# Editing a minibinder against a pentapeptide repeat protein

The target is a pentapeptide repeat-containing protein from Pseudomonas mohnii, possibly a single domain of it.

Target sequence: MLEGFSLACCDLSYSNLQHCNLRKASLQRSRLNWANLARSMLVATDLLNIEALYANFSDCKINKAMAMSSNFRHSTFLGANINACVLNGSDFTGSDLQPSTFQRNELYNVILPPGFKPFRIDYSSPPDPDVTP

Starting binder, 73 residues: MSDDVKILKLSNLKLYKDKYGDLRFKVNVEYEYKGEIKYKRFHPTFFPDPEDEDPLDIQMLKFLKLYILGYHQ

Here is the predicted structure of the unmutated complex.
């Protein structure tokens, strides 16, 4: 049970994190290279600036996650639910991005695998520059 | 370190539903980042979590803090 835990700045490479409840956990700036997260719950999870090369996210529930500026190169998302996430600045190059659902995600400045077409795209604008009150 | 955005004041909050029915907001945020006071307007998409015991305003603030941190990455 890892719900709400801080696992920030950890090296979790090669870890077996299958079927874990990571709801509201923080993995910010962690390394998950070759980690197995298959069938895990990543709801409202902080995934900011993670490194997850060759990681297995198959059949994960990834809803409302904050996964900005993250490296998902060569990972797999086969059968995952990826919805309502902020993915801005993330890199999915070479990933097996074949989710069951992929809707309502912010995709500003995201690198997607060739040929991947989201069912629906909701792009946000960058924040307005330097507004004064 | 992961919490180096501190929200100080929200103003000029506008809520609306976009053409897909999603709740959007635009808000001016005064915040501290790495010892400096910043003032910017953000326009994120926010999806409340009904299974979260936090009230909606708390969920929004937590979301916005992470969103701004990501903006600075």
């Amino acid at each position: 049970m890892l719900e709400g835990f801080s696992l920030a700045c950890c090296d979790l490479s090669y870890s077996n994190l299958q079927h874990c409840n990571l709801r509201k956990a923080s993995l910010q700036r962690s390394r998950l290279n070759w980690a197995n997260l298959a069938r895990s719950m990543l709801v409202a999870t902080d995934l900011l600036n993670i490194e997850a090369l060759y990681a297995n996210f198959s059949d994960c529930k990834i809803n409302k996650a904050m996964a900005m500026s993250s490296n998902f190169r060569h990972s797999t998302f086969l059968g995952a639910n990826i919805n309502a996430c902020v993915l801005n600045g993330s890199d999915f190059t070479g990933s097996d991005l074949q989710p069951s659902t992929f809707q309502r995600n912010e995709l500003y400045n995201v690198i997607l695998p060739p040929g991947f077409k989201p069912f629906r795209i909701d792009y946000s604008s960058p924040p307005d520059p330097d507004v004064t009150p | 370190m992961s919490d180096d955005v501190k929200i100080l004041k929200l103003s000029n909050l506008k809520l609306y539903k976009d053409k897909y029915g999603d709740l959007r907001f635009k808000v001016n945020v005064e915040y501290e980042y790495k010892g400096e006071i910043k003032y910017k307007r953000f326009h994120p998409t926010f999806f409340p979590d009904p299974e979260d015991e936090d009230p909606l305003d708390i969920q929004m603030l937590k979301f916005l803090k992470l969103y701004i941190l990501g903006y600075h990455q």

Structures and binding effects alike come from a prediction model, not from laboratory measurement.

The site is built from target loops. The binder's helix lies against the target's Leu48, Met66 and Val86, an acidic binder loop faces Arg23 and Lys24, and a binder strand follows the target's proline-rich tail. Each step edits the running best, initially the starting binder.

1. Arg41Glu/Pro44Val is predicted to be deleterious and is dropped. Binder Arg41 rests against target Asp128, their backbones hydrogen bonded, while binder Pro44 only grazes target Glu106. The variant cannot be placed reliably on the target. Glutamate may be repelled by Asp128, or losing proline may loosen the loop.

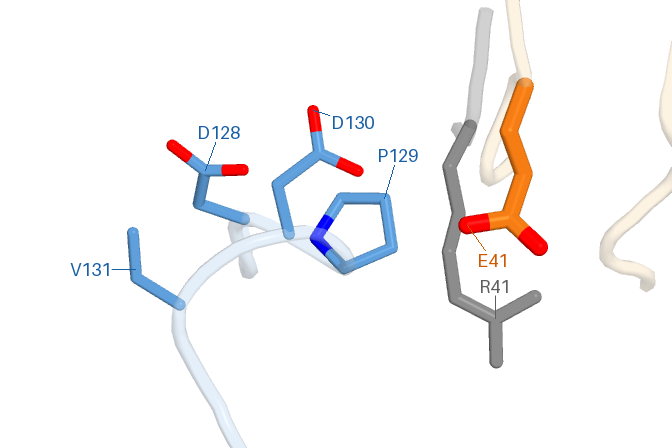
Binder edit Arg41Glu, with the old side chain gray, the new one orange, and target Asp128, Pro129, Asp130 and Val131 blue. In every panel, a dashed line is a polar contact in that particular model; the discussion ignores those that don't recur across predictions.

2. Asn28Phe/Glu51Tyr gives a poorer predicted binder. Binder Asn28 scarcely reaches target Val131, but binder Glu51 holds target Arg23 through a salt bridge and a backbone hydrogen bond. The variant's position is uncertain. Losing that charge pair is a plausible cause, though the bulky phenylalanine may contribute.

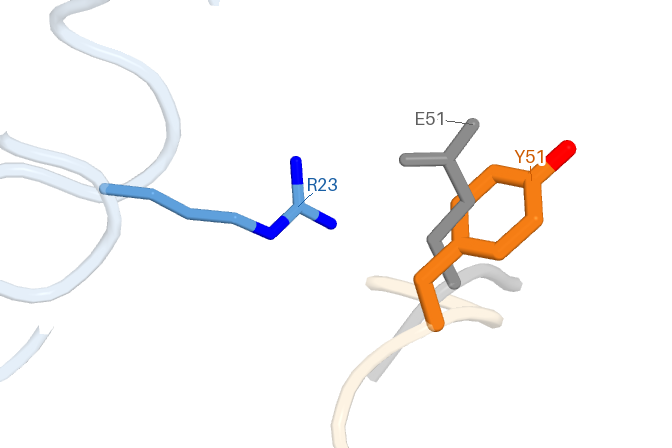
Binder edit Glu51Tyr beside target Arg23.

3. Asp22Gln/Tyr71Thr underperforms in silico. Binder Asp22 forms a salt bridge with target Arg104, and binder Tyr71 leans on target Pro127. Glutamine lacks the charge and threonine the broad ring, so either edit could explain why no dependable complex emerges.

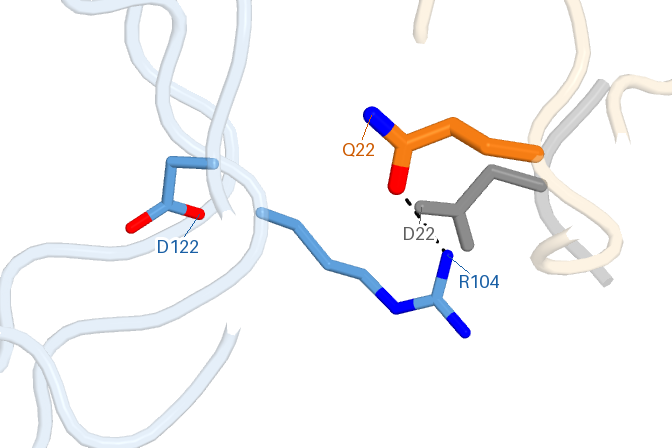
Binder edit Asp22Gln with target Arg104 and Asp122.

4. With Tyr39Arg/Tyr67Met, the modelled interaction gets much weaker. Binder Tyr39 lies on target Val131 and Pro133; binder Tyr67 covers target Met66 and Val86 and hydrogen bonds to Glu106. The new contacts are unresolved, but methionine cannot replace the tyrosine hydroxyl, and arginine would bring charge to a nonpolar patch.

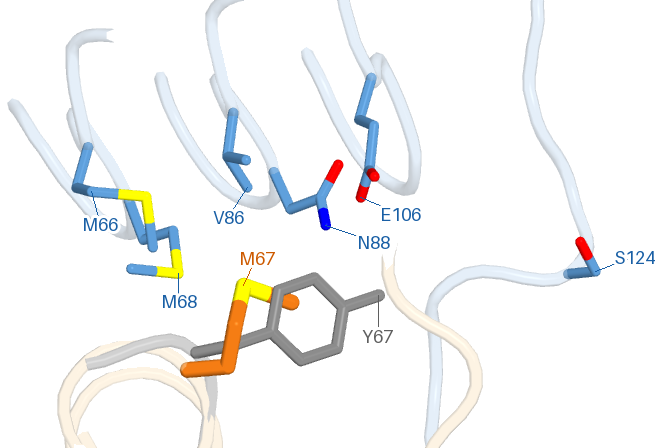
Binder edit Tyr67Met among target residues including Met66, Val86 and Glu106.

5. Asp3Gln/His43Asn is predicted to be beneficial and becomes the running best. Binder Gln3 brushes target Arg29, where aspartate had no steady partner. Binder position 43 loses a faint contact with target Ser124, and binder Arg24 loses its salt bridge to target Asp122. These changes do not explain the gain.

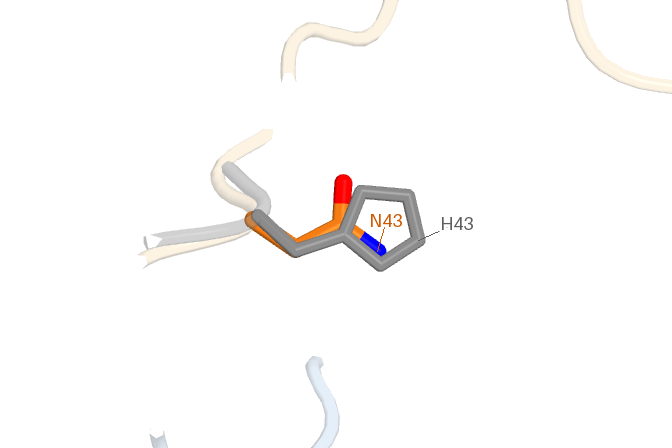
Binder edit His43Asn, with no target residue near enough to draw.

6. Asp49Asn/Glu51Asp is far less likely to bind, by the model. Both original binder residues form salt bridges with target Arg23, whereas the variant has no well-defined placement. Neutralizing one acid while shortening the other probably undermines this pairing, although their effects cannot be separated.

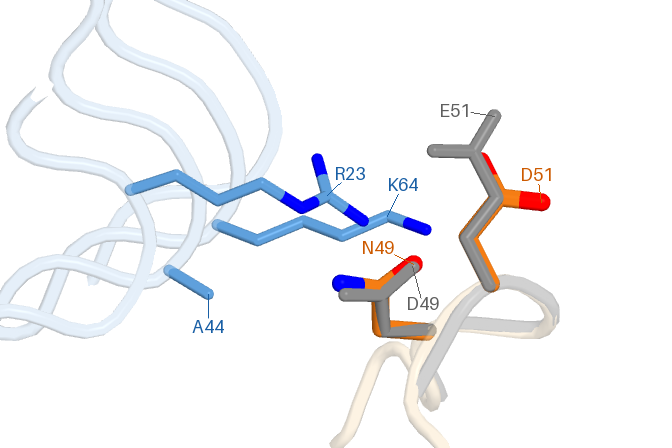
Binder edits Asp49Asn/Glu51Asp with target Arg23, Ala44 and Lys64.

7. Phe42Trp/Gln73Ala is predicted to be neutral and is not kept. Tryptophan meets target Pro127 as phenylalanine does. Alanine gives up glutamine's hydrogen bond to target Asn49 and just reaches Ser69. That bond seems dispensable, unless the larger ring compensates for it.

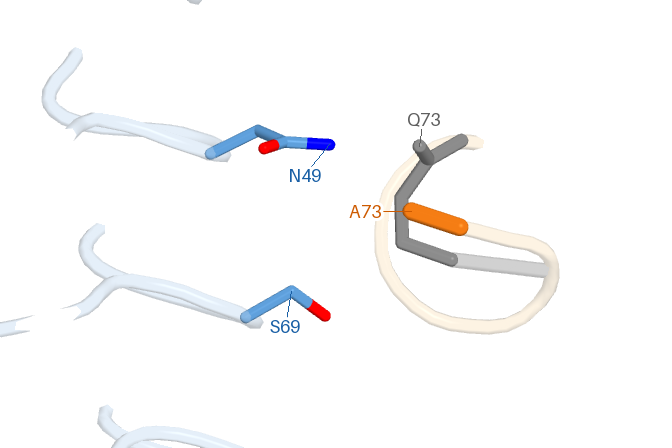
Binder edit Gln73Ala near target Asn49 and Ser69.

8. Arg41Asp/Leu66Asp yields a much poorer predicted binder. Binder Leu66, on the helix, sits against target Asp46 and Met66, and binder Arg41 against target Asp128. No convincing complex remains. Each new carboxylate would face a target acid, so repulsion and lost hydrophobic packing are both likely causes.

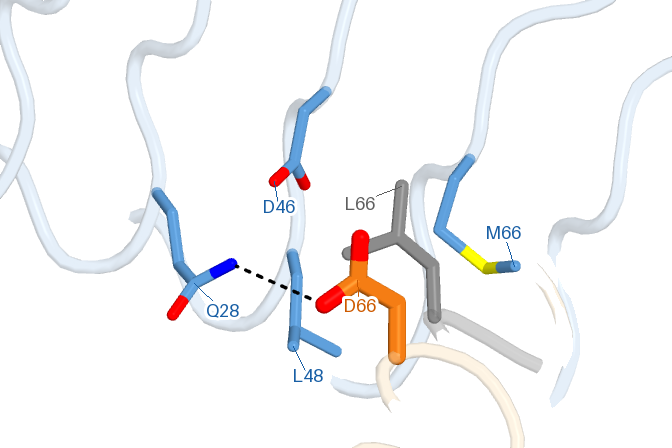
Binder edit Leu66Asp with target Gln28, Asp46, Leu48 and Met66.

9. Phe47Leu is predicted to be strongly deleterious. The binder's phenyl ring nestles among target Lys64, Ala84 and Arg104, and with leucine the model finds no reliable arrangement. This lone edit suggests that hydrophobicity is not enough: a large, flat ring probably fits best against the long lysine and arginine side chains.

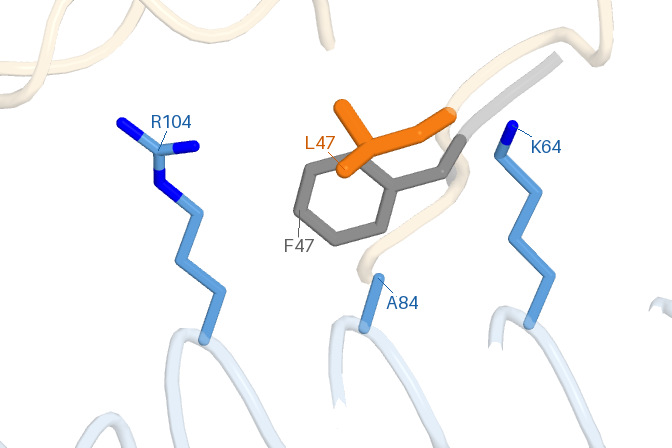
Binder edit Phe47Leu among target Lys64, Ala84 and Arg104.

10. Gln3Asp/Thr45Val leaves the modelled interaction about unchanged, so the running best stands. Binder position 3 loses its light touch on target Arg29. Binder Val45 keeps threonine's backbone hydrogen bond to target Glu106 but now packs against target Tyr123, as does binder Asp22. A backbone bond needs no particular side chain, which may explain the tolerance.

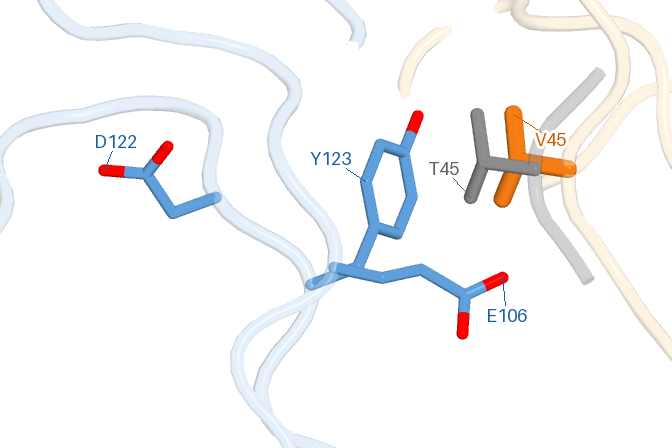
Binder edit Thr45Val with target Glu106, Asp122 and Tyr123.

11. Leu66Pro/Leu69Tyr underperforms badly in silico. Binder Leu66 contacts target Asp46 and Met66, and binder Leu69 contacts target Leu48; the variant's contacts cannot be assigned. Proline lacks the amide hydrogen that a helix uses and may distort it, while tyrosine may crowd Leu48.

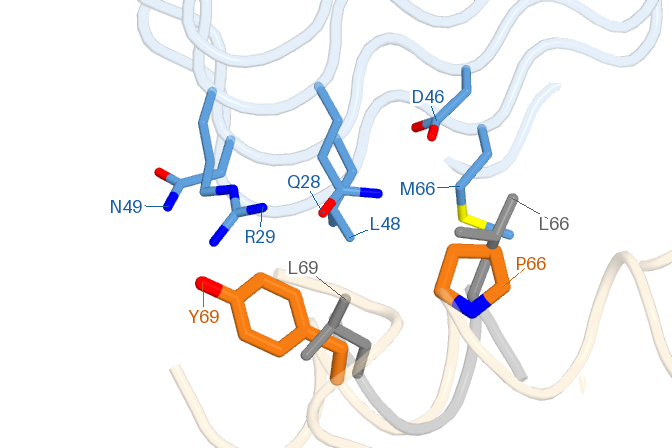
Binder edits Leu66Pro/Leu69Tyr laid onto the earlier design's pose, with target residues including Asp46, Leu48 and Met66.

12. Arg24His/Leu66Pro makes the modelled interaction far weaker. Binder Arg24 has no steady partner at this stage, unlike binder Leu66 against target Asp46 and Met66. The binding geometry again becomes uncertain. Proline, shared with the previous step, is the likelier cause, though it is not tested alone.

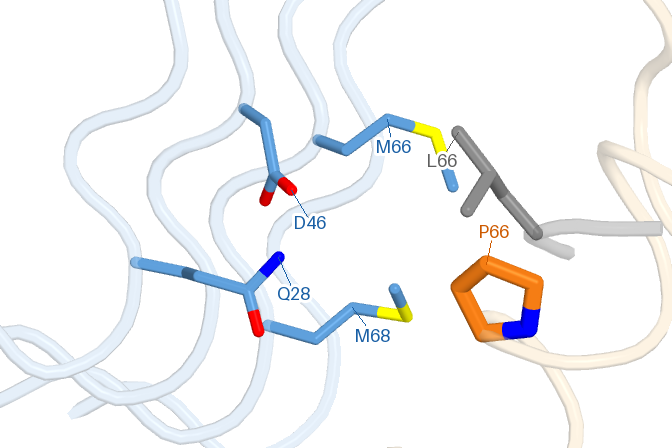
Binder edit Leu66Pro with target Gln28, Asp46, Met66 and Met68.

13. Gln73Met outperforms the running best in silico and is carried forward. The binder's last residue trades its hydrogen bond to target Asn49 for packing against Arg29, Leu48 and Asn49. A long, flexible, nonpolar side chain seems to suit this patch, covering surface that the alanine of step 7 cannot reach.

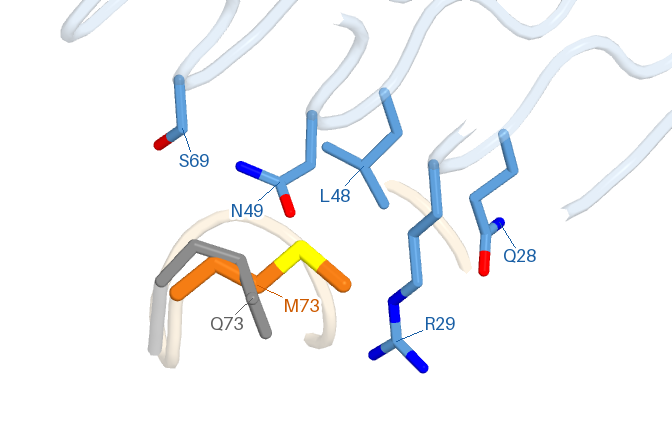
Binder edit Gln73Met among target residues including Arg29, Leu48 and Asn49.

14. Asn28Asp/His72Asn is more likely to bind, by the model, and both edits are kept. Neither binder position, one on a strand and one on the helix, holds a steady target contact before or after. The contacts therefore offer no explanation.

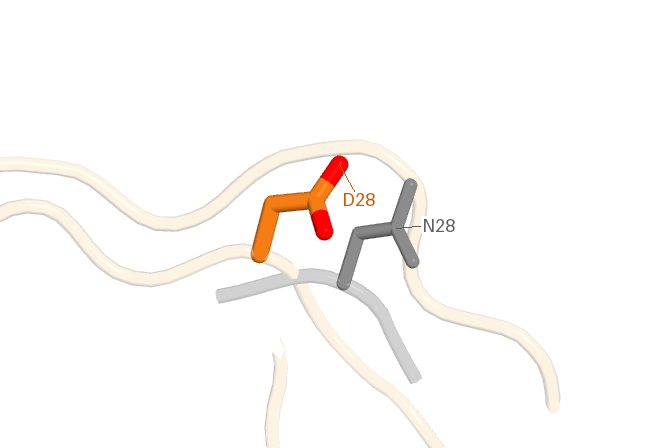
Binder edit Asn28Asp, with no target residue within drawing distance.

15. Phe47Pro produces a far poorer predicted binder. Proline retains contact with target Lys64 but loses Ala84 and Arg104, and a salt bridge from binder Lys26 to target Asp128 also disappears. As with leucine, a smaller, nonaromatic residue apparently cannot fill the ring's place.

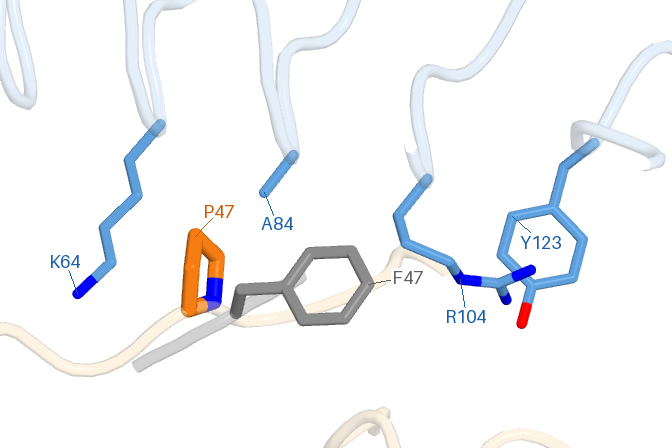
Binder edit Phe47Pro with target Lys64, Ala84, Arg104 and Tyr123.

16. With Leu10Val/Pro50Asp, the modelled interaction gets stronger, and the pair is retained. Binder position 10 has no steady target contact with either residue, and binder position 50 only skims target Lys64 throughout. Elsewhere, binder Gly70 gains a backbone hydrogen bond to target Ser69. That bond, or added negative charge near the lysine, may help, but neither edit can be credited alone.

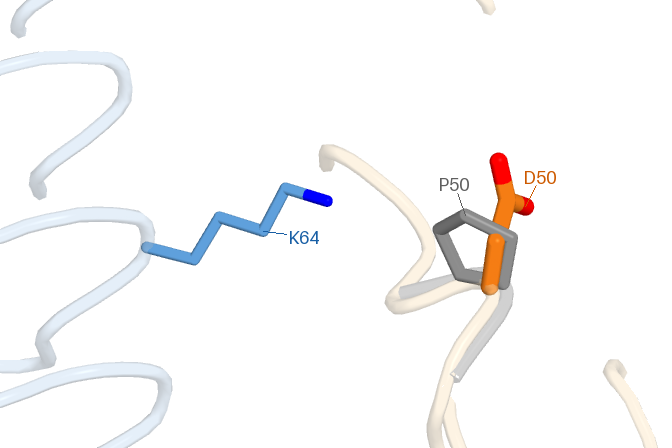
Binder edit Pro50Asp beside target Lys64.

The best design overall comes from step 16. It carries Asp3Gln/Leu10Val/Asn28Asp/His43Asn/Pro50Asp/His72Asn/Gln73Met and is a far better predicted binder than the start, with a confidently modelled interface.

Final sequence: MSQDVKILKVSNLKLYKDKYGDLRFKVDVEYEYKGEIKYKRFNPTFFPDDEDEDPLDIQMLKFLKLYILGYNM

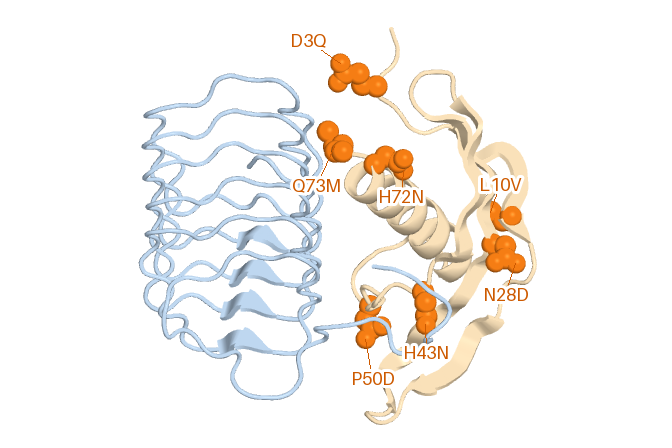
The final complex, with the target pale blue, the binder pale orange and side chains that differ from the start as orange spheres.

The predictions favor a binder with an aromatic ring at position 47, set among target Lys64, Ala84 and Arg104, and a long nonpolar residue such as methionine at 73, against target Arg29, Leu48 and Asn49. Single edits support both preferences.

Paired edits suggest the rest. On the binder's helix, the model favors Leu66, Tyr67 and Leu69 over the target's Leu48, Met66 and Val86, with the tyrosine hydrogen bonded to target Glu106. It also favors acids facing the target's basic residues: binder Asp49 and Glu51 at Arg23, and binder Asp22 at Arg104. Binder Phe63 and Asp52 extend these hydrophobic and charged contacts but are untested, while binder positions 42 and 45 appear to tolerate similar side chains.

The changes to avoid, by the model, are shrinking the binder's Phe47, putting proline or an acid at its position 66, and weakening the acidic loop facing target Arg23. An acid at binder position 41, beside target Asp128, is probably also unfavorable.